# Reviewing a minibinder against a bacterial ParB/Sulfiredoxin domain

A lone tryptophan sits on a strand of this binding site, among tyrosines, aliphatic side chains and scattered charges. The target is a bacterial ParB/Sulfiredoxin domain-containing protein, possibly just one domain of it, and the binder is a helical minibinder of 67 residues.

Target sequence: MIEEIENIKYGNLETAMEYCKRNRTEEWIQQFLRCDGHNVALADGLLIEERFYTGIVQFDITLLHNIKEGAPEYLSKKDDIDYFFSIVDEMVESTAYWNPPPLIIEFRSDNGFYVCDGRHRLEMFRQKNVKAIPAIVWTTGKDDYEKLKEIIKC

Starting binder: SRRGRALTAIKEQLEDYVRFARQRGEDLDDEEDRREILRRILEEHGVDVSEEEREELLEMMEEFVQN

The two are predicted to dock like this:
């Protein structure tokens, strides 16, 4: 029996869950962002100093109330906005055979929640009226991590 | 297209590039430094952009610096 290697090596929920079970959450984040996620800026940024990571949580999407629906506001050209939604549409279709990886969300006690990676997935879940979404949340510093645990019961 | 995907990826990552450059202590108030950072980003992604596209990216970057 030949075990299939999916076309998205890290960019799926099952692989993220397996790494997190083995306490390799940061490793999964780094591999995903560099390989399948194509978000080297975030991958490098996370390594600047110590970060504290949850495992995968079912994140209350209403905690992201400060992020408006639709395309990011800094995309002003129609072609950029259309492209954003074309990716969302592809993603919606792909969920028939693929479980998207968890979103990567920052928590800061002075700023709340920020989606570092997963804006297309966030829009897809909003379109599907999904209220709890798989995410990994990170903080800088243990104080913010303790505050985070009070908010999201992790 | 490959070029269009690369340009979009850069736009989506600019806020992170700015924010983490500031955490590393880089001076993003200097226009020359912002241009050099953008040059490195474009090189990393293998993208050659028009002057109009470059100025748009610099403008987006500047807005993130101001926020």
């Amino acid at each position: 029996m030949i075990e299939e290697i999916e076309n998205i090596k890290y960019g799926n929920l099952e692989t993220a869950m397996e790494y997190c079970k083995r306490n390799r959450t940061e490793e999964w984040i780094q591999q995903f962002l560099r390989c399948d996620g194509h978000n080297v800026a975030l991958a490098d940024g996370l390594l600047i100093e110590e970060r504290f990571y949850t495992g995968i949580v079912q994140f209350d999407i209403t905690l992201l109330h400060n992020i408006k629906e639709g395309a990011p506001e800094y995309l002003s050209k129609k072609d950029d906005i259309d492209y954003f939604f074309s990716i969302v549409d592809e993603m919606v279709e792909s969920t028939a055979y693929w479980n998207p990886p968890p979103l990567i969300i920052e928590f800061r006690s002075d700023n709340g929640f920020y989606v570092c990676d997963g804006r297309h997935r966030l829009e897809m879940f909003r379109q599907k009226n999904v209220k709890a979404i798989p995410a990994i949340v990170w903080t800088t510093g243990k104080d913010d991590y303790e505050k985070l645990k009070e908010i999201i019961k992790c | 297209s490959r070029r269009g995907r690369a340009l979009t990826a850069i736009k989506e990552q600019l806020e992170d590039y700015v924010r983490f450059a500031r955490q590393r202590g880089e001076d993003l108030d200097d226009e020359e430094d912002r241009r050099e950072i953008l040059r490195r980003i474009l090189e990393e992604h293998g993208v050659d952009v028009s002057e109009e596209e470059r100025e748009e990216l610099l403008e987006m970057m500047e807005e993130f610096v101001q926020n």

All structures and binding outcomes here are computed estimates, and none has been measured.

At the start, the binder's first helix makes most of the contacts, running from target Y83 past Y114 to I48. The second helix places binder E44 near target D44, and the third touches target Y74 and K77. Each design modifies the working design, meaning the best one so far.

## 1. Q13N

In this model, Q13N leaves the binder about as sticky toward the target as before. Binder Q13, on the first helix, hydrogen bonds to the backbone of target H38 and rests against N39. The shorter asparagine stays against target N39 and bonds to it instead, apparently an even trade. The starting sequence remains the working design.

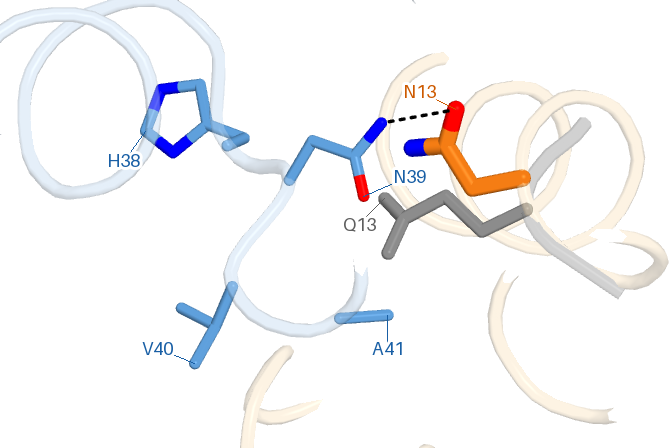
Q13N beside target H38, N39 and A41, with the old side chain in gray, the new one in orange and target residues in blue. These views use one predicted model apiece and draw its polar contacts as dashes; the text counts only contacts that most of the models share.

## 2. G4R and R19Y

Predicted affinity for the variant with G4R and R19Y goes up. Both positions lie on the first helix. Where glycine has no stable contact, binder R4 bonds to the backbone of target D79 and forms a salt bridge with D80. Binder Y19 exchanges arginine's salt bridge to target E106 for packing on that residue and hydrogen bonds to E106 and R108.

Binder F20 also reaches target W138, while binder K11 stops packing against target D80. Tyrosine plausibly suits a site of mixed charge, but the credit cannot be divided. Both replacements enter the working design.

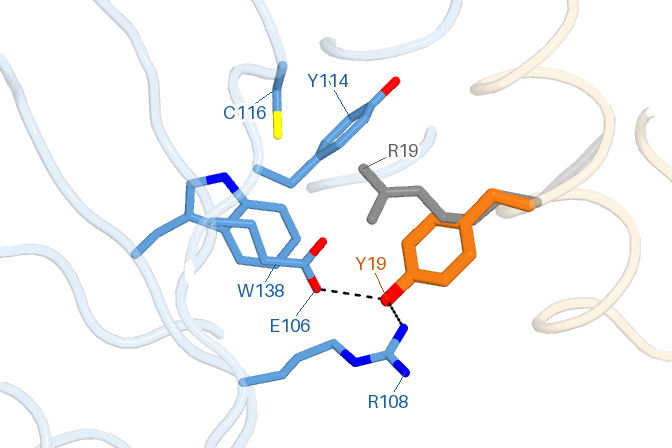
R19Y with target E106, R108, Y114 and W138.

## 3. R4S and D16W

What R4S and D16W do to predicted binding, relative to the working design, is essentially nothing. Serine gives up arginine's links to target D79 and D80 and leans on Y83. Midway along the first helix, where binder D16 only grazes the surface, tryptophan covers target A41, L42 and C116 and bonds to the C116 backbone. Binder E12 loses its bond to target H120. Gains and losses may cancel, and neither replacement is kept.

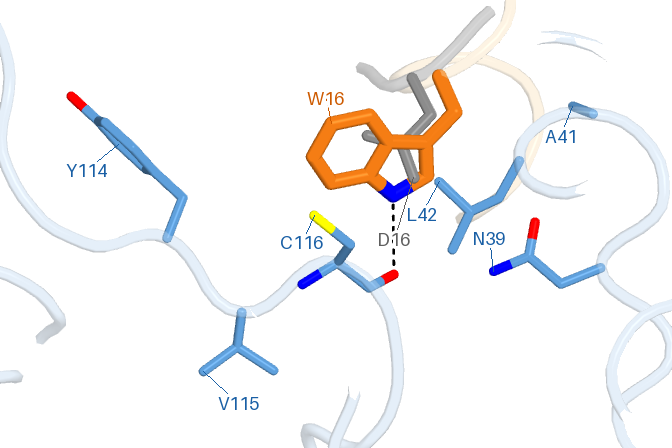
D16W among target A41, L42, Y114 and C116.

## 4. R5N

R5N, modelled against the target, shows no real change in affinity. Binder R5, early in the first helix, only brushes target Y83, whereas asparagine hydrogen bonds to it. Such a bond may do little more than replace one to water. The working design keeps R5.

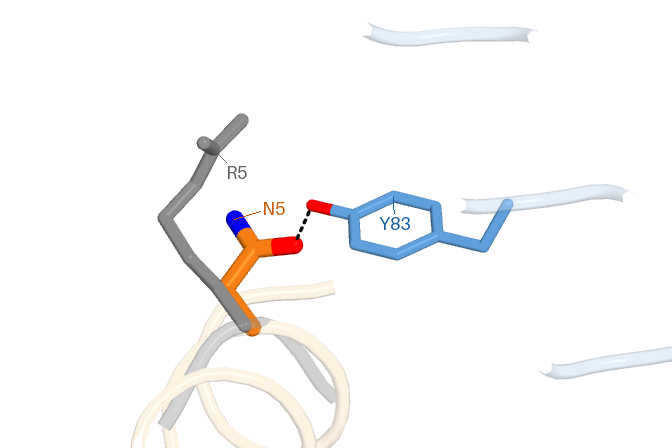
R5N next to target Y83.

## 5. R5D

For the R5D variant, computed binding is on par with that of the working design. Aspartate also turns a glancing contact with target Y83 into a hydrogen bond. Positive, neutral and negative side chains fare alike, suggesting that binder position 5 contributes little. The replacement is dropped.

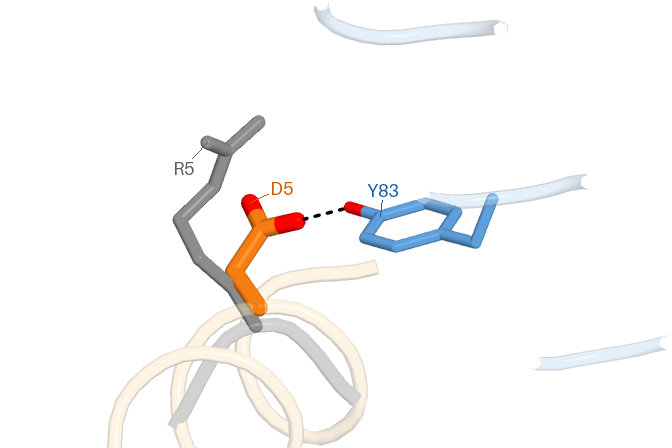
R5D next to target Y83.

## 6. Y19F

Y19F renders the modelled binder less sticky toward the target. Without the hydroxyl, the hydrogen bonds to target E106 and R108 disappear, and the ring hardly meets either residue. The hydroxyl therefore seems to be what holds an aromatic ring against this charged pair. Binder Y19 stays.

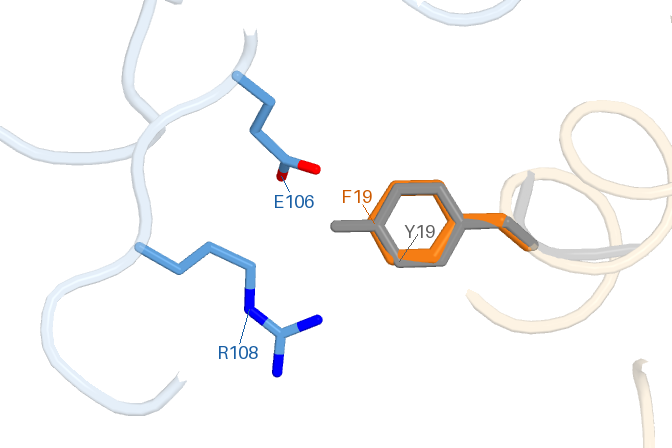
Y19F facing target E106 and R108.

## 7. Y19F and F64M

With Y19F and F64M together, predicted affinity goes down sharply. Binder F19 again lacks the bonds to target E106 and R108. On the third helix, methionine takes over phenylalanine's contact with target Y74, which binder E15 now touches too. The loss exceeds that from Y19F alone, so a ring may serve better at binder position 64, although F64M is not tested by itself. Neither replacement is retained.

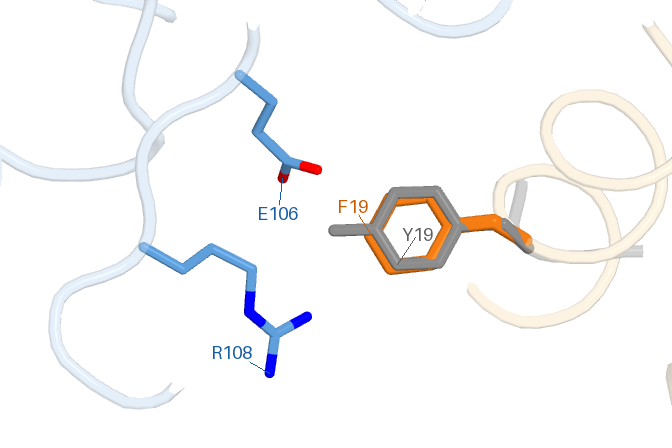
The Y19F replacement of this pair, with target E106 and R108.

## 8. E15M

The expected effect of E15M is to reduce binding relative to the working design. Binder E15, on the first helix, both lies against target Y114 and hydrogen bonds to it. Methionine preserves only the packing, and the close approach of binder E44 to target D44 also disappears. These contacts alone do not establish the cause of the loss. E15 stays in the binder.

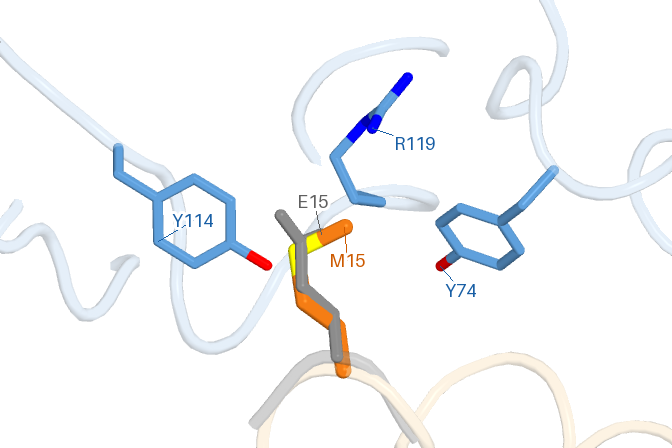
E15M near target Y74, Y114 and R119.

## 9. F20M

F20M, assessed against the target, gives a large loss in predicted affinity. Binder F20, late in the first helix, sits against target L42, G45, I48 and W138. With methionine the binder cannot be placed reliably, so no new contacts can be read. A flat, rigid ring probably fills the space over the target's glycine better than a flexible chain does. The working design is unchanged.

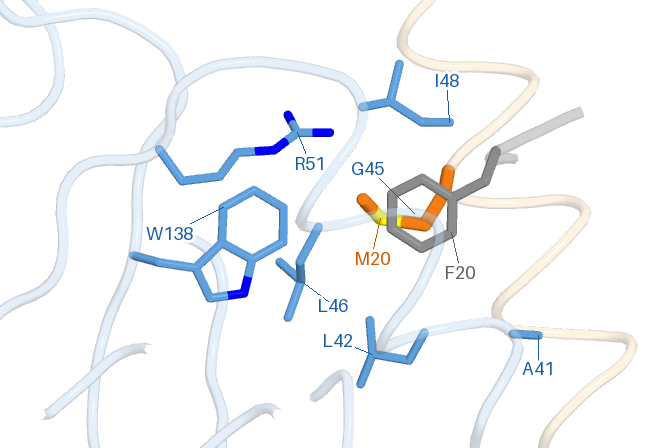
F20M amid target L42, G45, I48 and W138.

## 10. Q13L

The Q13L variant is predicted to bind about as strongly as the working design. Binder Q13 here bonds to the backbone of target H38 and A41 and contacts N39 and A41. Leucine keeps only the contact with target N39, while binder K11 regains its packing on target D80. The glutamine's hydrogen bonds appear dispensable, but leucine brings no advantage and is not adopted.

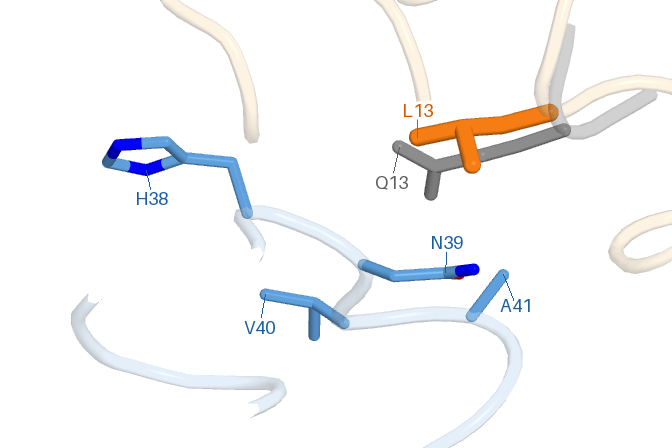
Q13L alongside target H38, N39, V40 and A41.

## 11. Q23D and F64Y

In the prediction, Q23D and F64Y make the binder far less sticky toward the target. Binder Q23, near the end of the first helix, hydrogen bonds to target R51, whereas the shorter aspartate finds no lasting partner. Binder Y64 rests on target Y74 as phenylalanine does, and binder E12 loses its bond to target H120. Lost reach and an added charge near target E49 could explain the drop, but the new hydroxyl cannot be excluded. Both replacements are discarded.

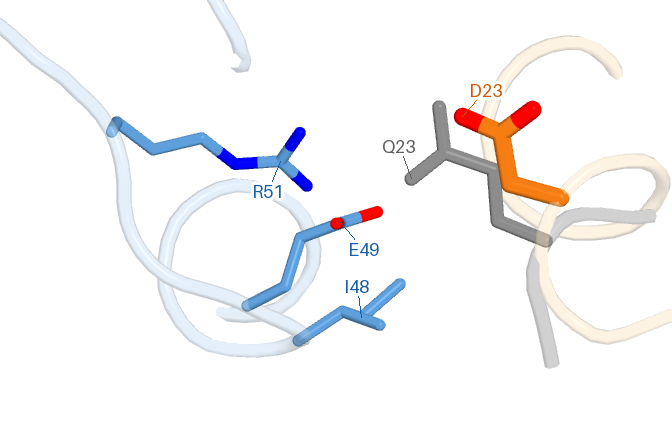
Q23D near target I48, E49 and R51.

## 12. R4H and Q13D

Predicted affinity for the variant with R4H and Q13D goes down. Histidine loses arginine's salt bridge to target D80, although it hydrogen bonds to D79 and D80 and packs against D79 and Y83. Aspartate all but loses glutamine's hold on target H38, N39 and A41. Elsewhere, binder D16 gains a bond to target N39 and binder E12 loses its bond to target H120.

A poorly partnered charge at binder position 13 may cost more than neutral asparagine or leucine, but either replacement could be responsible. Neither goes forward.

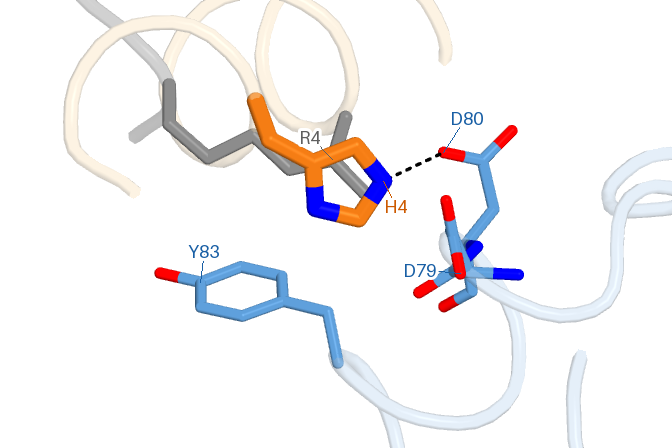
R4H with target D79, D80 and Y83.

## 13. E15R

What E15R does to computed binding is next to nothing. Arginine lies against target Y114 without glutamate's hydrogen bond. Binder D16 gains packing on target A41, while binder Q13 loses its bond to that residue's backbone. Since arginine and methionine both lack the bond to target Y114, its absence cannot by itself explain design 8. The working design keeps E15.

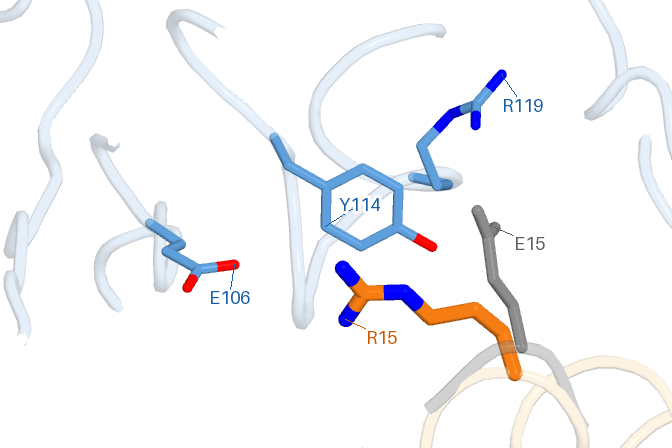
E15R near target E106, Y114 and R119.

## 14. D33I

D33I, modelled against the target, brings no appreciable change in affinity. Neither side chain at this second-helix position holds a contact with the target. Binder E15 loses its hydrogen bond to target Y114, another sign that this bond matters little. The replacement is set aside.

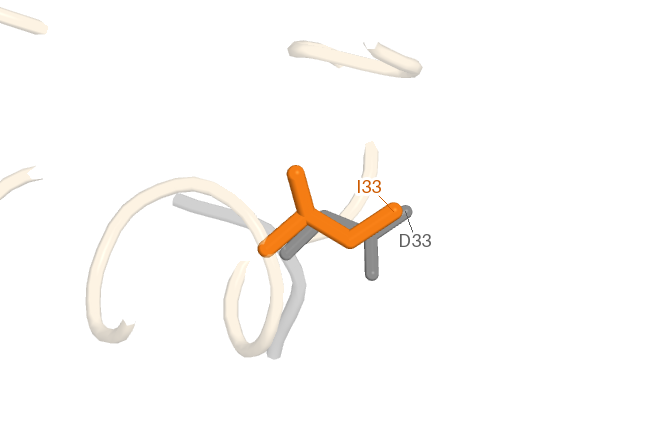
D33I, with no target residue close enough to be drawn.

## 15. E15M and F20N

For the variant with E15M and F20N, expected binding is far weaker than that of the working design. No dependable arrangement of the complex emerges, so the fate of the contacts with target Y114 and the L42, G45, I48 and W138 patch is unknown. E15M alone costs less, which suggests that a small polar asparagine is a poor substitute for the ring on that nonpolar surface. Both replacements are dropped.

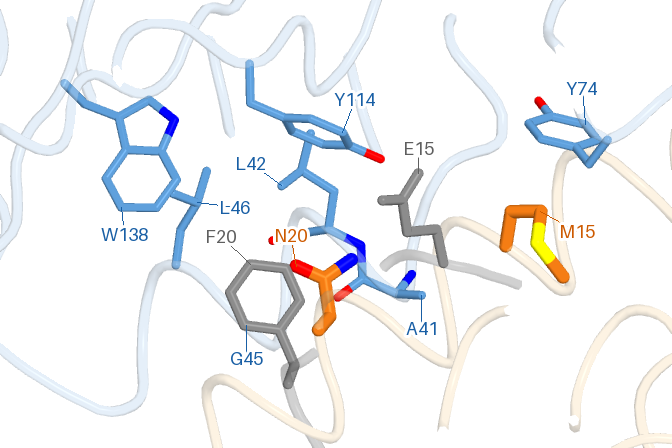
F20N and E15M with target L42, G45, Y74, Y114 and W138.

## 16. T8Y

In this model, T8Y renders the binder far stickier toward the target. Binder T8, on the first helix, touches only target Y83. Tyrosine reaches target M1, L75, Y83, F84, I87 and H120, and hydrogen bonds to H120. Binder E12 shifts from target H120 to M1, packing there and bonding to its backbone.

The likely reason for the gain is that the ring fills a largely hydrophobic pocket that threonine leaves open, with histidine available as a polar partner. T8Y joins the working design.

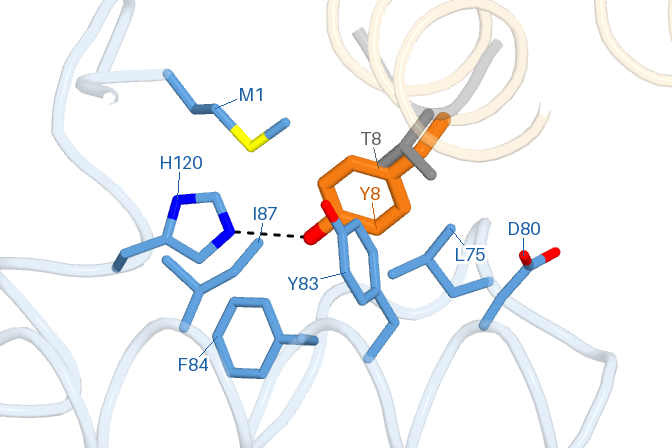
T8Y among target L75, Y83, F84, I87 and H120.

## 17. D16E

Predicted affinity for the D16E variant stays about the same. Binder D16 merely skims target N39, A41, L42, Y114 and C116, while the longer glutamate bonds to Y114. Binder E12 also regains its bond to target H120. The cost of stripping water from a carboxylate beside nonpolar residues may offset these bonds. The replacement is not kept.

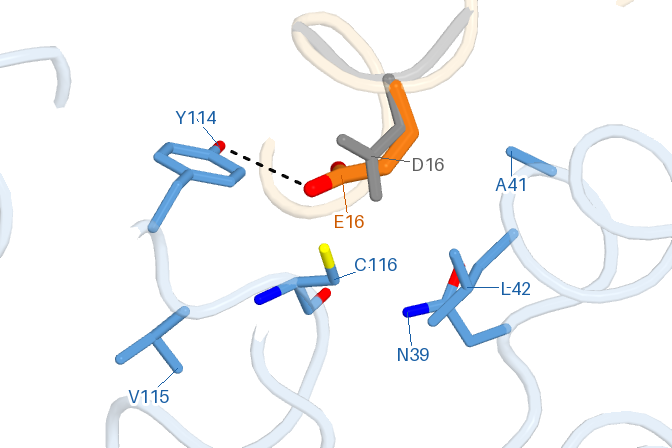
D16E near target N39, L42, Y114 and C116.

## 18. D16L and E44K

What D16L and E44K do to predicted binding is improve it. Leucine settles onto target L42 and C116, which aspartate scarcely reaches. On the second helix, lysine turns a like-charge encounter with target D44 into a salt bridge. Binder Y8 and E12 leave target M1, and E12 bonds to target H120.

Both replacements look chemically better matched, and neither is tested alone. They enter the working design together.

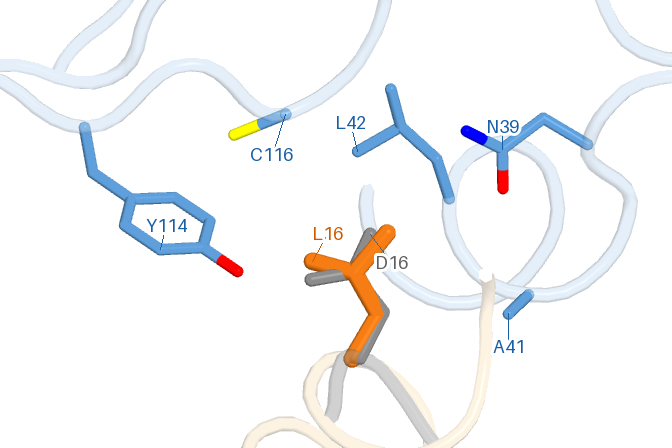
D16L with target A41, L42, Y114 and C116.

## 19. Q13Y and F20Y

The Q13Y and F20Y variant, computed against the target, shows a loss in affinity. Binder Y13 touches only target N39, giving up the backbone bonds to V40 and A41. Binder Y20 keeps target L42, G45 and I48 but loses A41 and W138. Neighbours shift too: binder L16 moves from target C116 to Y114, and binder E12 releases target H120. A hydroxyl may fit the nonpolar patch poorly, though the bulk at binder position 13 could also be responsible. Neither replacement is adopted.

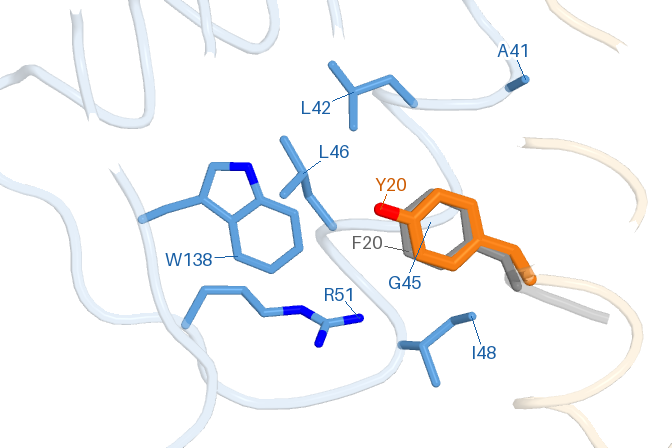
F20Y amid target A41, L42, G45, I48 and W138.

## What the target wants from a binder

Design 18 is the best overall. It carries G4R, T8Y, D16L, R19Y and E44K, has a confidently modelled interface, and is predicted to bind far better than the start.

Final binder: SRRRRALYAIKEQLELYVYFARQRGEDLDDEEDRREILRRILEKHGVDVSEEEREELLEMMEEFVQN

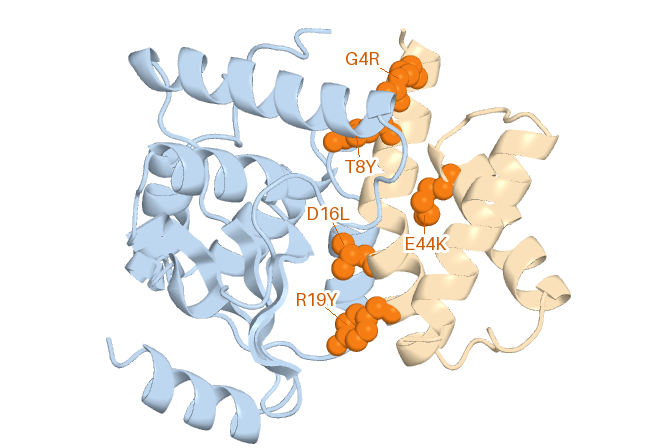
The final complex, with the target in pale blue, the binder in pale orange and side chains that differ from the start as orange spheres.

The predictions favor a helix with aromatic anchors at binder positions 8, 19 and 20. Position 8 does best with tyrosine in the pocket of target L75, Y83, F84, I87 and H120. Position 19 favors tyrosine, with its hydroxyl at the target's E106 and R108 pair. Position 20 favors phenylalanine over target L42, G45, I48 and W138.

Support is less direct for arginine at binder position 4 near target D79 and D80, leucine at 16 against target L42 and C116, and lysine at 44 opposite target D44, because each arrives in a pair. Binder Q23 and F64 are worth keeping on similarly shared evidence.

Binder positions 5 and 33 tolerate the replacements tried, position 13 accepts asparagine or leucine, and position 15 accepts arginine but not methionine. The predictions argue against removing the ring at binder position 20 or the hydroxyl at 19. They also give little reward for an extra hydrogen bond alone, and the largest predicted gain comes with filling a pocket.